# Antibody substitutions against a Chromatiaceae ATPase

The target is an ATPase from Chromatiaceae, possibly a single domain: MSGDTDQGSTTRMIFCGENSLAEGLRLIGFETHPDPAPADLERILRGLIRERANAFVLVDDRLMQSRTPALRQVLDEGGRIVVMAIPPLAGPVRLTSWVADRLQALFGPSTLDTQERK

The starting antibody Fv, with its heavy chain (HC) and light chain (LC) each numbered sequentially: VH: QVQLVESGGGVVRPGRSLRLSCAASGFKFRNHTMNWVRQAPGKGLEWVAYITNGNRNQYYRDSVKGRFTISRDDSKNTLYLQMNSLRTEDTAVYYCARLLLSLDEDSGSFDLDSVWGLGTTVTVSS VL: DIVMTQSPLSLSVTPGEPASISCRSSQSLVDSNGVITVDWYLQKPGHSPQLLIYLNSDRASGVPDRFSGSGSGTEYTLKISRVEAEDVGVYYCMQTMQQPDTFGQGTKLEIK

The predicted pose of the binder on its target:
């Protein structure tokens, strides 16, 4: 995965969490699902697994703790579907900065340059 | 409205090549893994290949590996299948498919349905 | 390759009666996390396939609740609680647990 990034390739970015954070993340390219139940996250992850999608999924910490079958599968496999919880100490003000750093660390330095929102 | 439209099918002799295209509209093509599925006359469905979103990893059934190449152009919302060294057993209707996940950004809902084209017919005969 | 074997290959059903289609796999389709990667498709006469059930038991959007999927291990079943005229066509199961993805041979459902 790392080192094989193709020119022009982008990862799908999904946010499942508090509505108050969704607008900021939408502006940097996230598809947002505000205020989800754990069953909603499971449905999304099952869809991504079935489609064999590459995706970065940012969730509230509460949802990460649900330990449902699809979440376990994604966490065990790693790589193509990455699920991460919002850092509890970072706060909402710095969330977009934290996201940029994580995307760069996971997918390489050019990821954000090719994923600009139109 | 979500749509996939295949083209490029035809009648060719064995050993020749064809290139199929699939034009996508009504959804964010670049976010989706895309598939080719075929159906020989009077037979069932057979998966052929898929190409992932993002890093564009390619996967093929064994009987076409080395002869067929799946590719995509996200700037043109188009999926391709280059078919070389065609054999009579490649005769089929070829479908382009997105299998599952759509997000409605206005409502925040995920719709879990498949989208298939109407297919394009490839006939390989002497 | 995982072989998917459907039975029956043909089924004739009186409207309003239930129908059941089986799919047997050559190996278990349950992964180590309990996820079951079996889909069911319907191809109506003259049309492209359409997804009915994914991941064994989840209905695709717009699919009526008279369709249900179940099973585990090597045995999987699609049930239609009350067959309607619009349900005619060929039904396929599909596994996506192990590449290459494979379909069953199809089950033709007819009214009568």
């Amino acid at each position: 995965m790392s080192g094989d990034t193709d020119q022009g390739s982008t990862t799908r970015m999904i946010f499942c969490g508090e509505n108050s954070l969704a607008e900021g993340l939408r502006l940097i390219g996230f598809e947002t699902h505000p205020d989800p139940a754990p069953a909603d996250l499971e449905r999304i992850l099952r869809g991504l697994i079935r489609e064999r999608a590459n995706a970065f999924v940012l969730v509230d910490d509460r949802l990460m703790q649900s330990r449902t079958p699809a979440l376990r599968q994604v966490l065990d496999e790693g790589g193509r579907i990455v699920v991460m919880a919002i850092p509890p100490l970072a706060g909402p003000v710095r969330l977009t900065s934290w996201v940029a750093d994580r995307l760069q660390a996971l997918f390489g330095p050019s990821t954000l340059d090719t994923q600009e929102r139109k | 409205q979500v749509q996939l439209v295949e083209s490029g099918g035809g009648v060719v002799r064995p050993g020749r090549s064809l290139r199929l295209s699939c034009a996508a509209s009504g959804f964010k093509f670049r976010n989706h893994t895309m598939n080719w599925v075929r159906q020989a006359p009077g037979k069932g469905l057979e998966w052929v290949a898929y190409i992932t979103n993002g890093n564009r990893n390619q996967y093929y059934r064994d009987s076409v590996k080395g002869r067929f190449t799946i590719s995509r152009d996200d700037s043109k919302n188009t999926l391709y299948l280059q078919m070389n060294s065609l054999r009579t057993e490649d005769t089929a209707v070829y479908y382009c498919a997105r299998l599952l996940l759509s997000l409605d950004e206005d409502s925040g809902s995920f719709d879990l349905d498949s989208v298939w084209g109407l297919g394009t017919t490839v006939t390989v005969s002497s | 390759d995982i072989v998917m074997t459907q039975s029956p290959l043909s089924l004739s059903v009186t409207p309003g009666e239930p129908a059941s289609i089986s799919c047997r796999s050559s190996q278990s389709l349950v992964d180590s996390n309990g996820v079951i990667t079996v889909d069911w498709y319907l191809q109506k006469p003259g049309h492209s396939p359409q997804l009915l059930i994914y991941l064994n038991s989840d209905r695709a959007s717009g699919v009526p609740d008279r369709f249900s999927g179940s099973g585990s291990g090597t045995e999987y079943t699609l049930k239609i609680s009350r067959v309607e005229a619009e349900d005619v066509g060929v039904y396929y199961c599909m596994q996506t647990m192990q590449q290459p993805d494979t379909f069953g041979q199809g089950t033709k459902l007819e009214i009568k």

All structures and outcomes are computed, with binding judged by a prediction model's score and never measured in a laboratory.

## Valine in place of HC Tyr50

How does a small, branched side chain fare at this CDR-H2 position?

Result: The design is far inferior by the score, so the starting antibody remains the parent sequence. HC Tyr50 lies against target Arg52 and hydrogen-bonds to it. With valine, the model cannot place the antibody reliably, probably because valine has neither the ring's reach nor its hydroxyl.

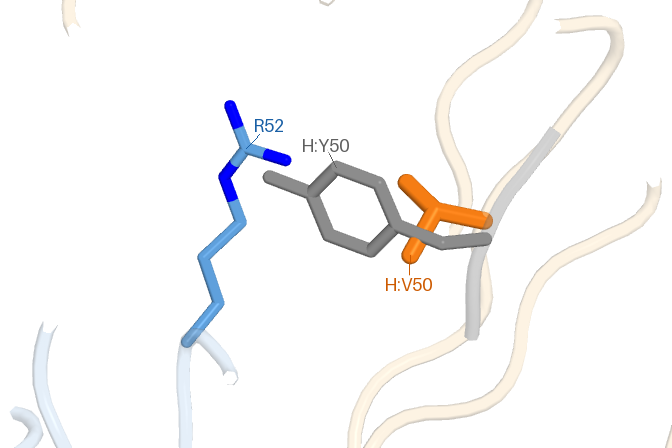
Valine (new, orange) in place of HC Tyr50 (old, gray), overlaid on the parent pose beside Arg52 (target, blue). The close-ups each come from a single predicted structure, whose polar contacts are dashed; the text follows the consensus of the predictions, so the two can differ.

## Glycine in place of HC Phe110

What happens when this CDR-H3 side chain is removed?

Result: By the score, the design is level with the parent sequence, which is kept. HC Phe110 rests against target His33, Arg43 and Ile44, whereas glycine makes a backbone hydrogen bond to Arg43. That bond may offset the lost packing, or the ring may contribute little.

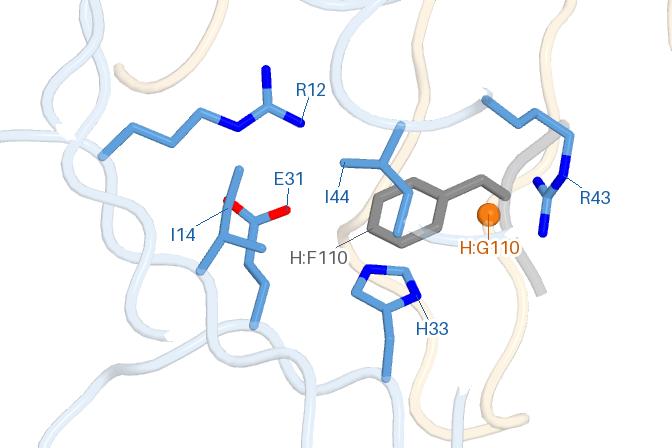
Glycine in place of HC Phe110, with target His33, Arg43 and Ile44.

## Lysine in place of HC Asn53

Does a long, positive side chain suit this part of CDR-H2?

Result: Lysine is far inferior by the score and is dropped. HC Asn53 fits against target Asn54, with hydrogen bonds involving both backbones. The lysine design has no dependable predicted pose, suggesting that the longer side chain disrupts a close polar fit.

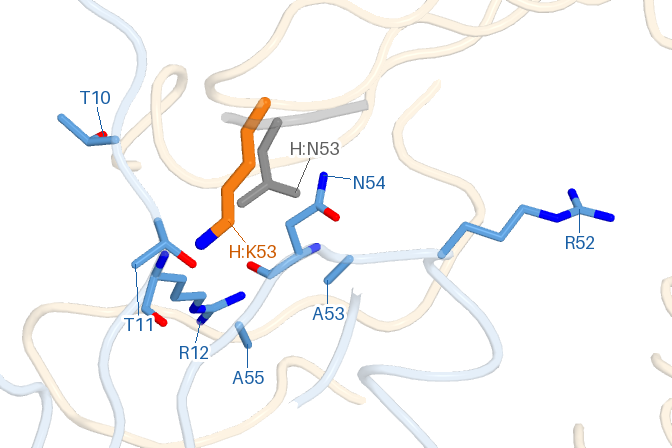
Lysine in place of HC Asn53, overlaid on the parent pose near target Arg12, Arg52 and Asn54.

## Tyrosine in place of HC Phe110

What does adding a hydroxyl to this ring do?

Result: This design is inferior by the score, and phenylalanine stays. The parent ring meets target His33, Arg43 and Ile44, but with tyrosine the modelled complex is uncertain. Since glycine is tolerated, the difficulty may lie in accommodating the extra polar group.

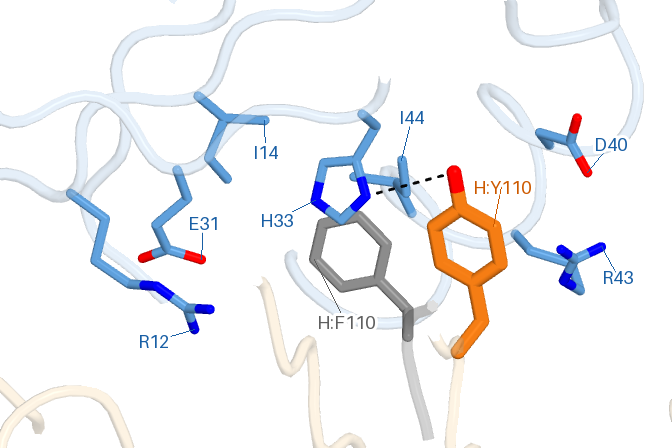
Tyrosine in place of HC Phe110, with target His33, Asp40, Arg43 and Ile44.

## Valine in place of HC Asn53

Can a compact, nonpolar residue stand in for this asparagine?

Result: The parent sequence is retained, as valine is far inferior by the score. The pairing with target Asn54 gives way to an unreliable pose. Valine and lysine both lack asparagine's amide, which points to a need for its shape and hydrogen bonding.

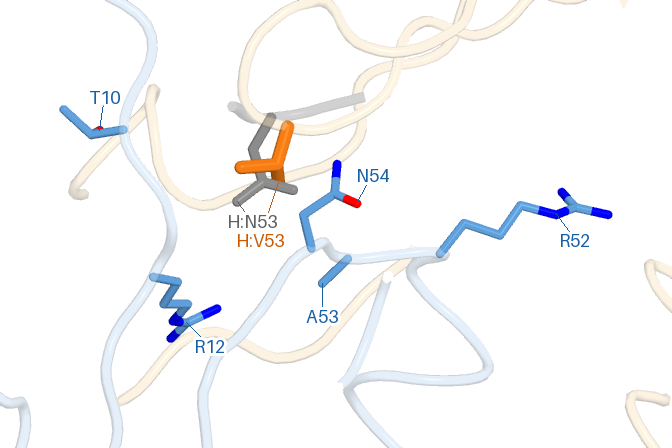
Valine in place of HC Asn53, overlaid on the parent pose near target Ala53 and Asn54.

## Arginine in place of HC Tyr50

How does a long, charged hydrogen-bond donor compare with tyrosine?

Result: By the score, arginine is far inferior, and tyrosine remains. No trustworthy arrangement replaces the packing and hydrogen bond with target Arg52. Losing the ring may be compounded by bringing two positive charges together.

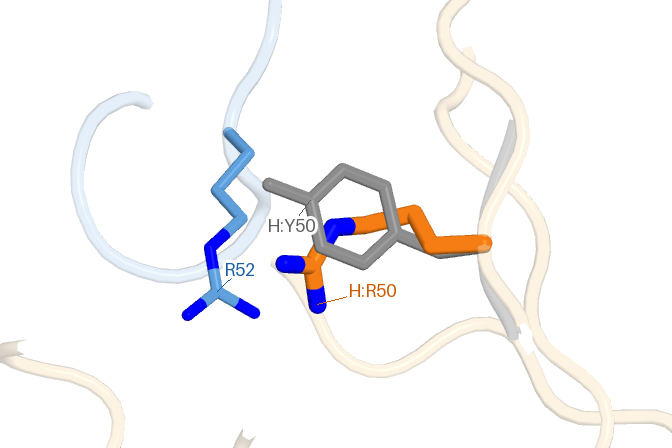
Arginine in place of HC Tyr50, overlaid on the parent pose beside target Arg52.

## Glutamate in place of HC Leu100

What is the effect of a negative charge here in CDR-H3?

Result: The design is far inferior by the score and is set aside. HC Leu100 leans on target Arg50. Although glutamate could in principle form a salt bridge there, the model finds no convincing pose. The position seems to need nonpolar contact with the arginine.

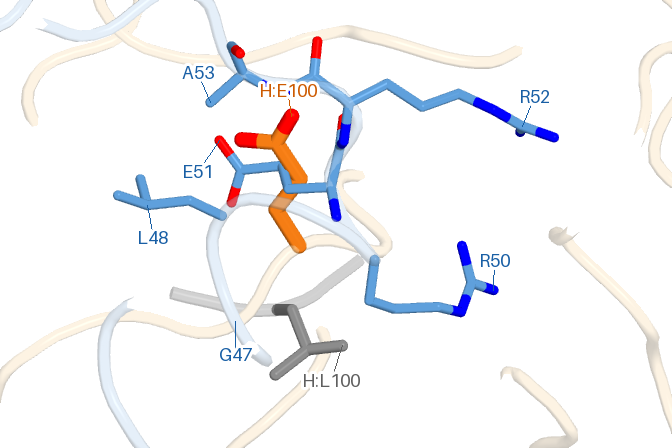
Glutamate in place of HC Leu100, overlaid on the parent pose near target Arg50 and Glu51.

## Methionine in place of HC Leu112

Does a longer, unbranched side chain matter at this CDR-H3 site?

Result: Methionine is superior by the score and enters the parent sequence. HC Leu112 only grazes target Arg43 and Gly47, while methionine settles against Arg43. Its flexibility probably lets it follow the nonpolar stretch of that arginine.

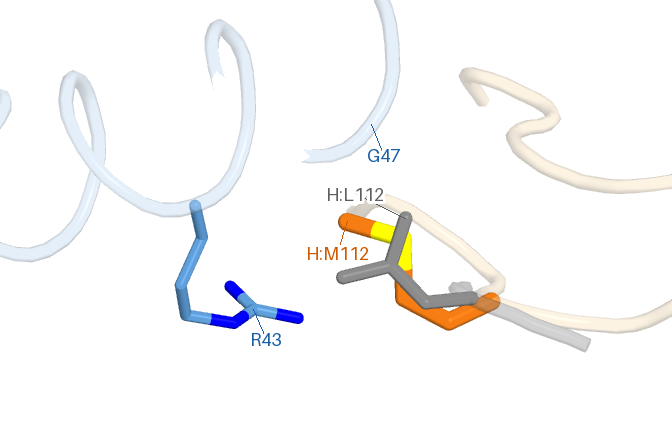
Methionine in place of HC Leu112, with target Arg43 and Gly47.

## Serine in place of HC Arg30

What follows when this CDR-H1 residue becomes small and neutral?

Result: The score is essentially unchanged, and the parent sequence keeps arginine. Both residues merely brush target Thr10, so there appears to be little contact to lose.

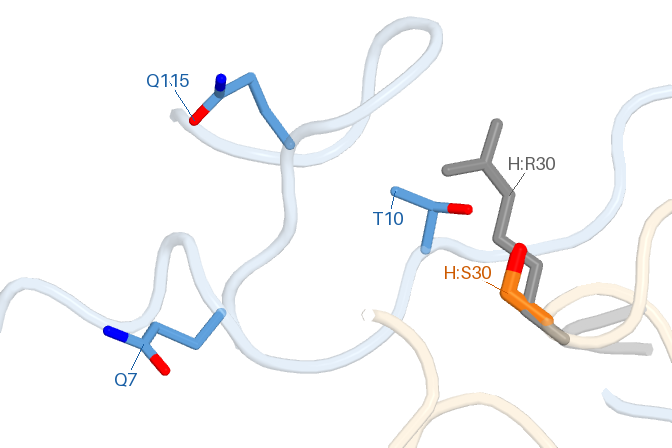
Serine in place of HC Arg30, with target Gln7, Thr10 and Gln115.

## Arginine in place of HC Leu101

How does this CDR-H3 position respond to a positive charge?

Result: The substitution is inferior by the score and is not adopted. HC Leu101 nestles among target Arg12, Gly47 and Leu48, whereas arginine only skims Glu51. HC Ser102 takes up contact with target Gly47 and Leu48, and HC Leu103 reaches target His33, but these shifts apparently cannot replace leucine's nonpolar fit.

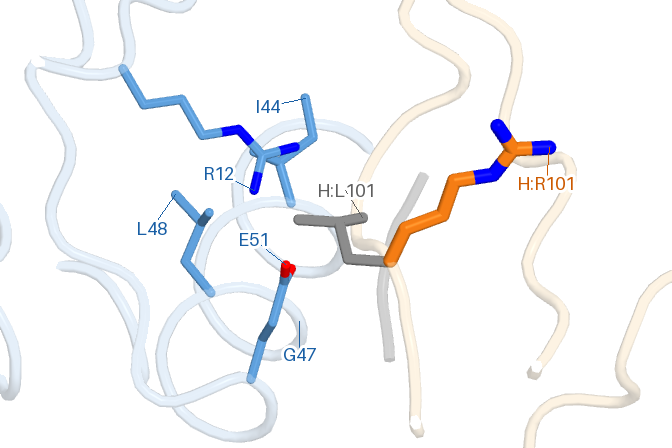
Arginine in place of HC Leu101, with target Arg12, Gly47, Leu48 and Glu51.

## Threonine in place of HC Tyr50

Can a hydroxyl on a short side chain serve here?

Result: Threonine is inferior by the score, leaving the parent sequence as it is. It makes no lasting contact where tyrosine holds target Arg52. HC Asn55 also loses its hydrogen bond to target Asn54, and HC Leu100 its contact with target Arg50. Tyrosine's ring may therefore support neighbouring interactions as well as position its hydroxyl.

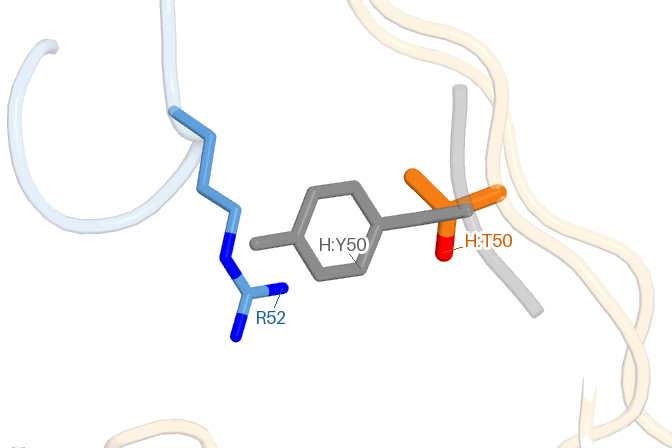
Threonine in place of HC Tyr50, with target Arg52.

## Valine in place of LC Asp39

What comes of making this CDR-L1 acid nonpolar?

Result: By the score the design is inferior, so aspartate stays. LC Asp39 sits against target Arg50 and forms a salt bridge with it. Valine has no consistent target contact, and the antibody docks differently, suggesting that the charge pair helps set its orientation.

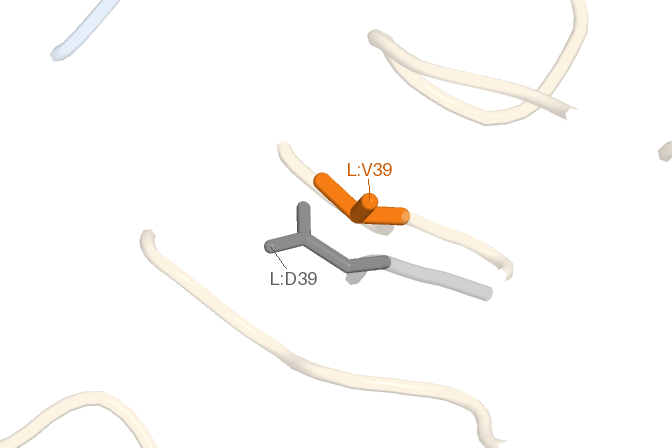
Valine in place of LC Asp39, with the parent antibody overlaid on the new pose and no target residue near enough to draw.

## Tyrosine in place of LC Thr37

How does a large aromatic residue fare here in CDR-L1?

Result: This design is superior by the score and becomes the parent sequence. LC Thr37 has no persistent target contact, but tyrosine reaches target Ile49, a nonpolar surface suited to its ring. Elsewhere, HC Leu101 gains contact with target Ile44, and LC Asn33 and LC Ser57 gain hydrogen bonds to target Gln73 and Arg46, respectively. The benefit may be spread across these contacts.

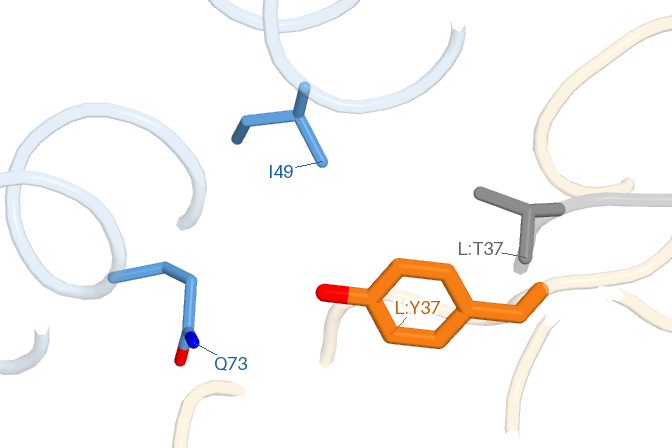
Tyrosine in place of LC Thr37, with target Ile49 and Gln73.

## Serine in place of HC Thr52

Does removing one methyl group in CDR-H2 make a difference?

Result: Serine is far inferior by the score, and threonine is kept. HC Thr52 lightly touches target Arg52 and Asn54, while serine holds neither. Contacts of HC Leu101 with target Ile44, LC Ser57 with target Arg46 and LC Thr96 with target Arg52 are lost, although HC Arg30 now meets target Lys118. Threonine's own faint contacts do not explain so large an effect; it may help shape the loop.

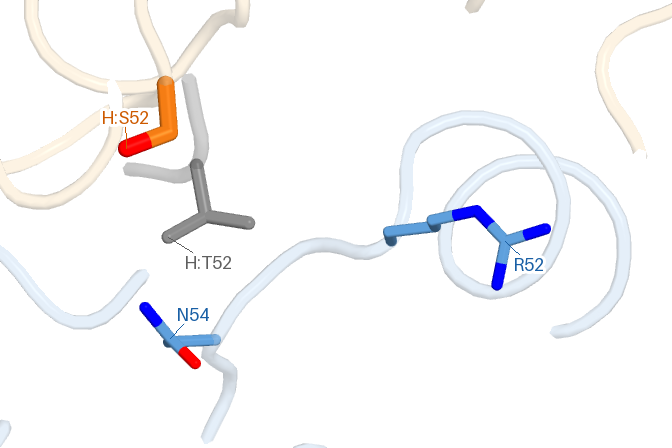
Serine in place of HC Thr52, with target Arg52 and Asn54.

## Aspartate in place of HC Asn31

What happens when this CDR-H1 amide becomes an acid?

Result: The two designs are comparable by the score, and asparagine remains. Both residues lie against target Arg12, but aspartate also brings its charge close to target Glu31. Attraction to one and repulsion from the other may roughly cancel.

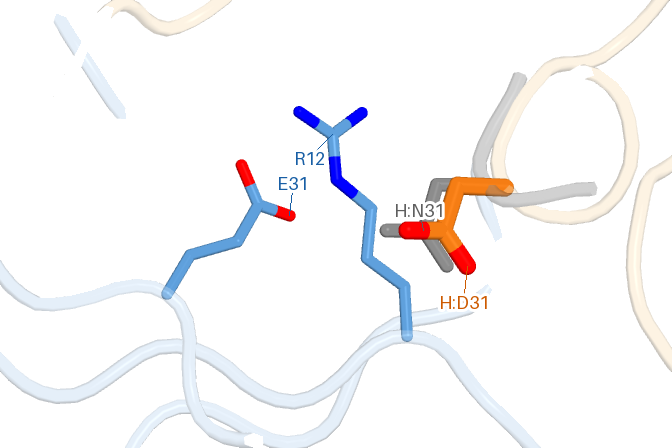
Aspartate in place of HC Asn31, with target Arg12 and Glu31.

## Tyrosine in place of HC Leu103

How does a ring with a polar tip compare with this CDR-H3 leucine?

Result: Tyrosine is superior by the score and joins the parent sequence. It preserves leucine's packing against target Glu31 and adds a hydrogen bond to the backbone of target Thr32, a plausible source of the gain. HC Leu101 also picks up contact with target Arg12, while LC Ser57 loses its bond to target Arg46.

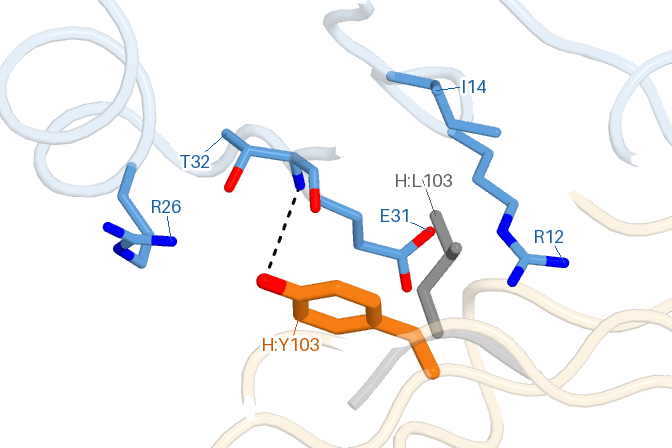
Tyrosine in place of HC Leu103, with target Arg12, Glu31 and Thr32.

## Valine in place of HC Leu99

What does shortening this nonpolar CDR-H3 side chain do?

Result: Neither design is clearly superior by the score, so leucine stays. Each residue makes only glancing contact with target Arg50 and Glu51, which probably explains the tolerance.

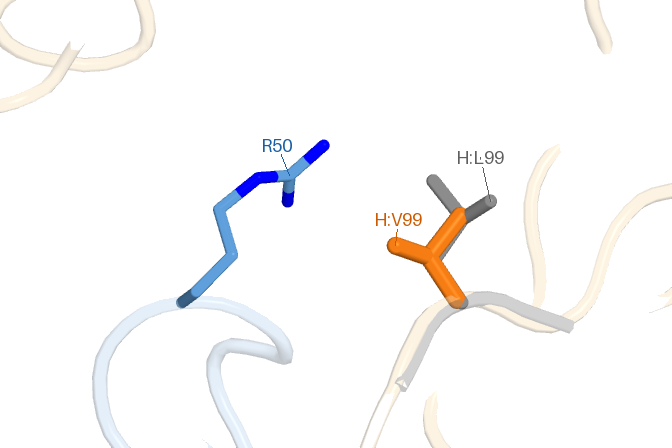
Valine in place of HC Leu99, with target Arg50.

## Which design ranks highest, and what does this target want?

The best design combines methionine in place of HC Leu112, tyrosine in place of LC Thr37 and tyrosine in place of HC Leu103. It is far superior to the start by the score, and its interface is predicted with confidence.

Its sequence: VH: QVQLVESGGGVVRPGRSLRLSCAASGFKFRNHTMNWVRQAPGKGLEWVAYITNGNRNQYYRDSVKGRFTISRDDSKNTLYLQMNSLRTEDTAVYYCARLLLSYDEDSGSFDMDSVWGLGTTVTVSS VL: DIVMTQSPLSLSVTPGEPASISCRSSQSLVDSNGVIYVDWYLQKPGHSPQLLIYLNSDRASGVPDRFSGSGSGTEYTLKISRVEAEDVGVYYCMQTMQQPDTFGQGTKLEIK

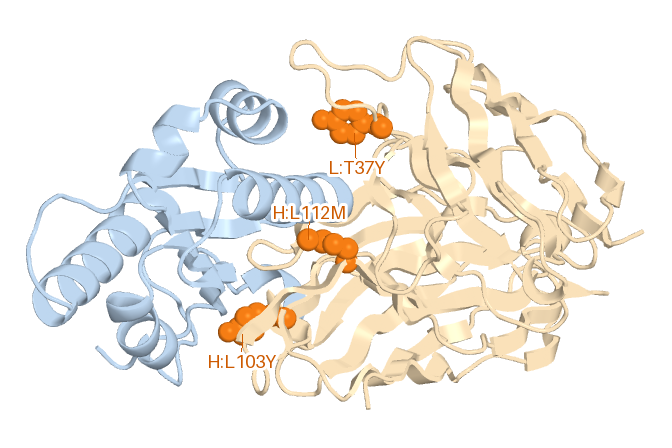
The final complex, with the target pale blue, the antibody pale orange and the substituted side chains as orange spheres.

The predictions favor an antibody that surrounds the target from Arg43 to Asn54. Acids pair with the target's arginines: LC Asp39 with Arg50 and, though not varied here, LC Asp58 with Arg46 and LC Asp101 with Arg52. Also unvaried, HC His32 and HC Thr33 hydrogen-bond to target Glu51. In CDR-H2, the model prefers the ring and hydroxyl of HC Tyr50, the branching of HC Thr52 and the amide of HC Asn53. In CDR-H3, it prefers nonpolar HC Leu100 and HC Leu101.

Around this core, predicted binding benefits from side chains with more reach: HC Met112 to target Arg43, LC Tyr37 to target Ile49 and HC Tyr103 to the backbone of target Thr32. HC positions 30, 31 and 99 tolerate the substitutions tried. The predictions argue against replacing HC Tyr50 or HC Asn53, trimming HC Thr52, adding a hydroxyl to HC Phe110, making LC Asp39 nonpolar, or placing an acid at HC position 100 or a base at HC position 101, even with an opposite target charge nearby.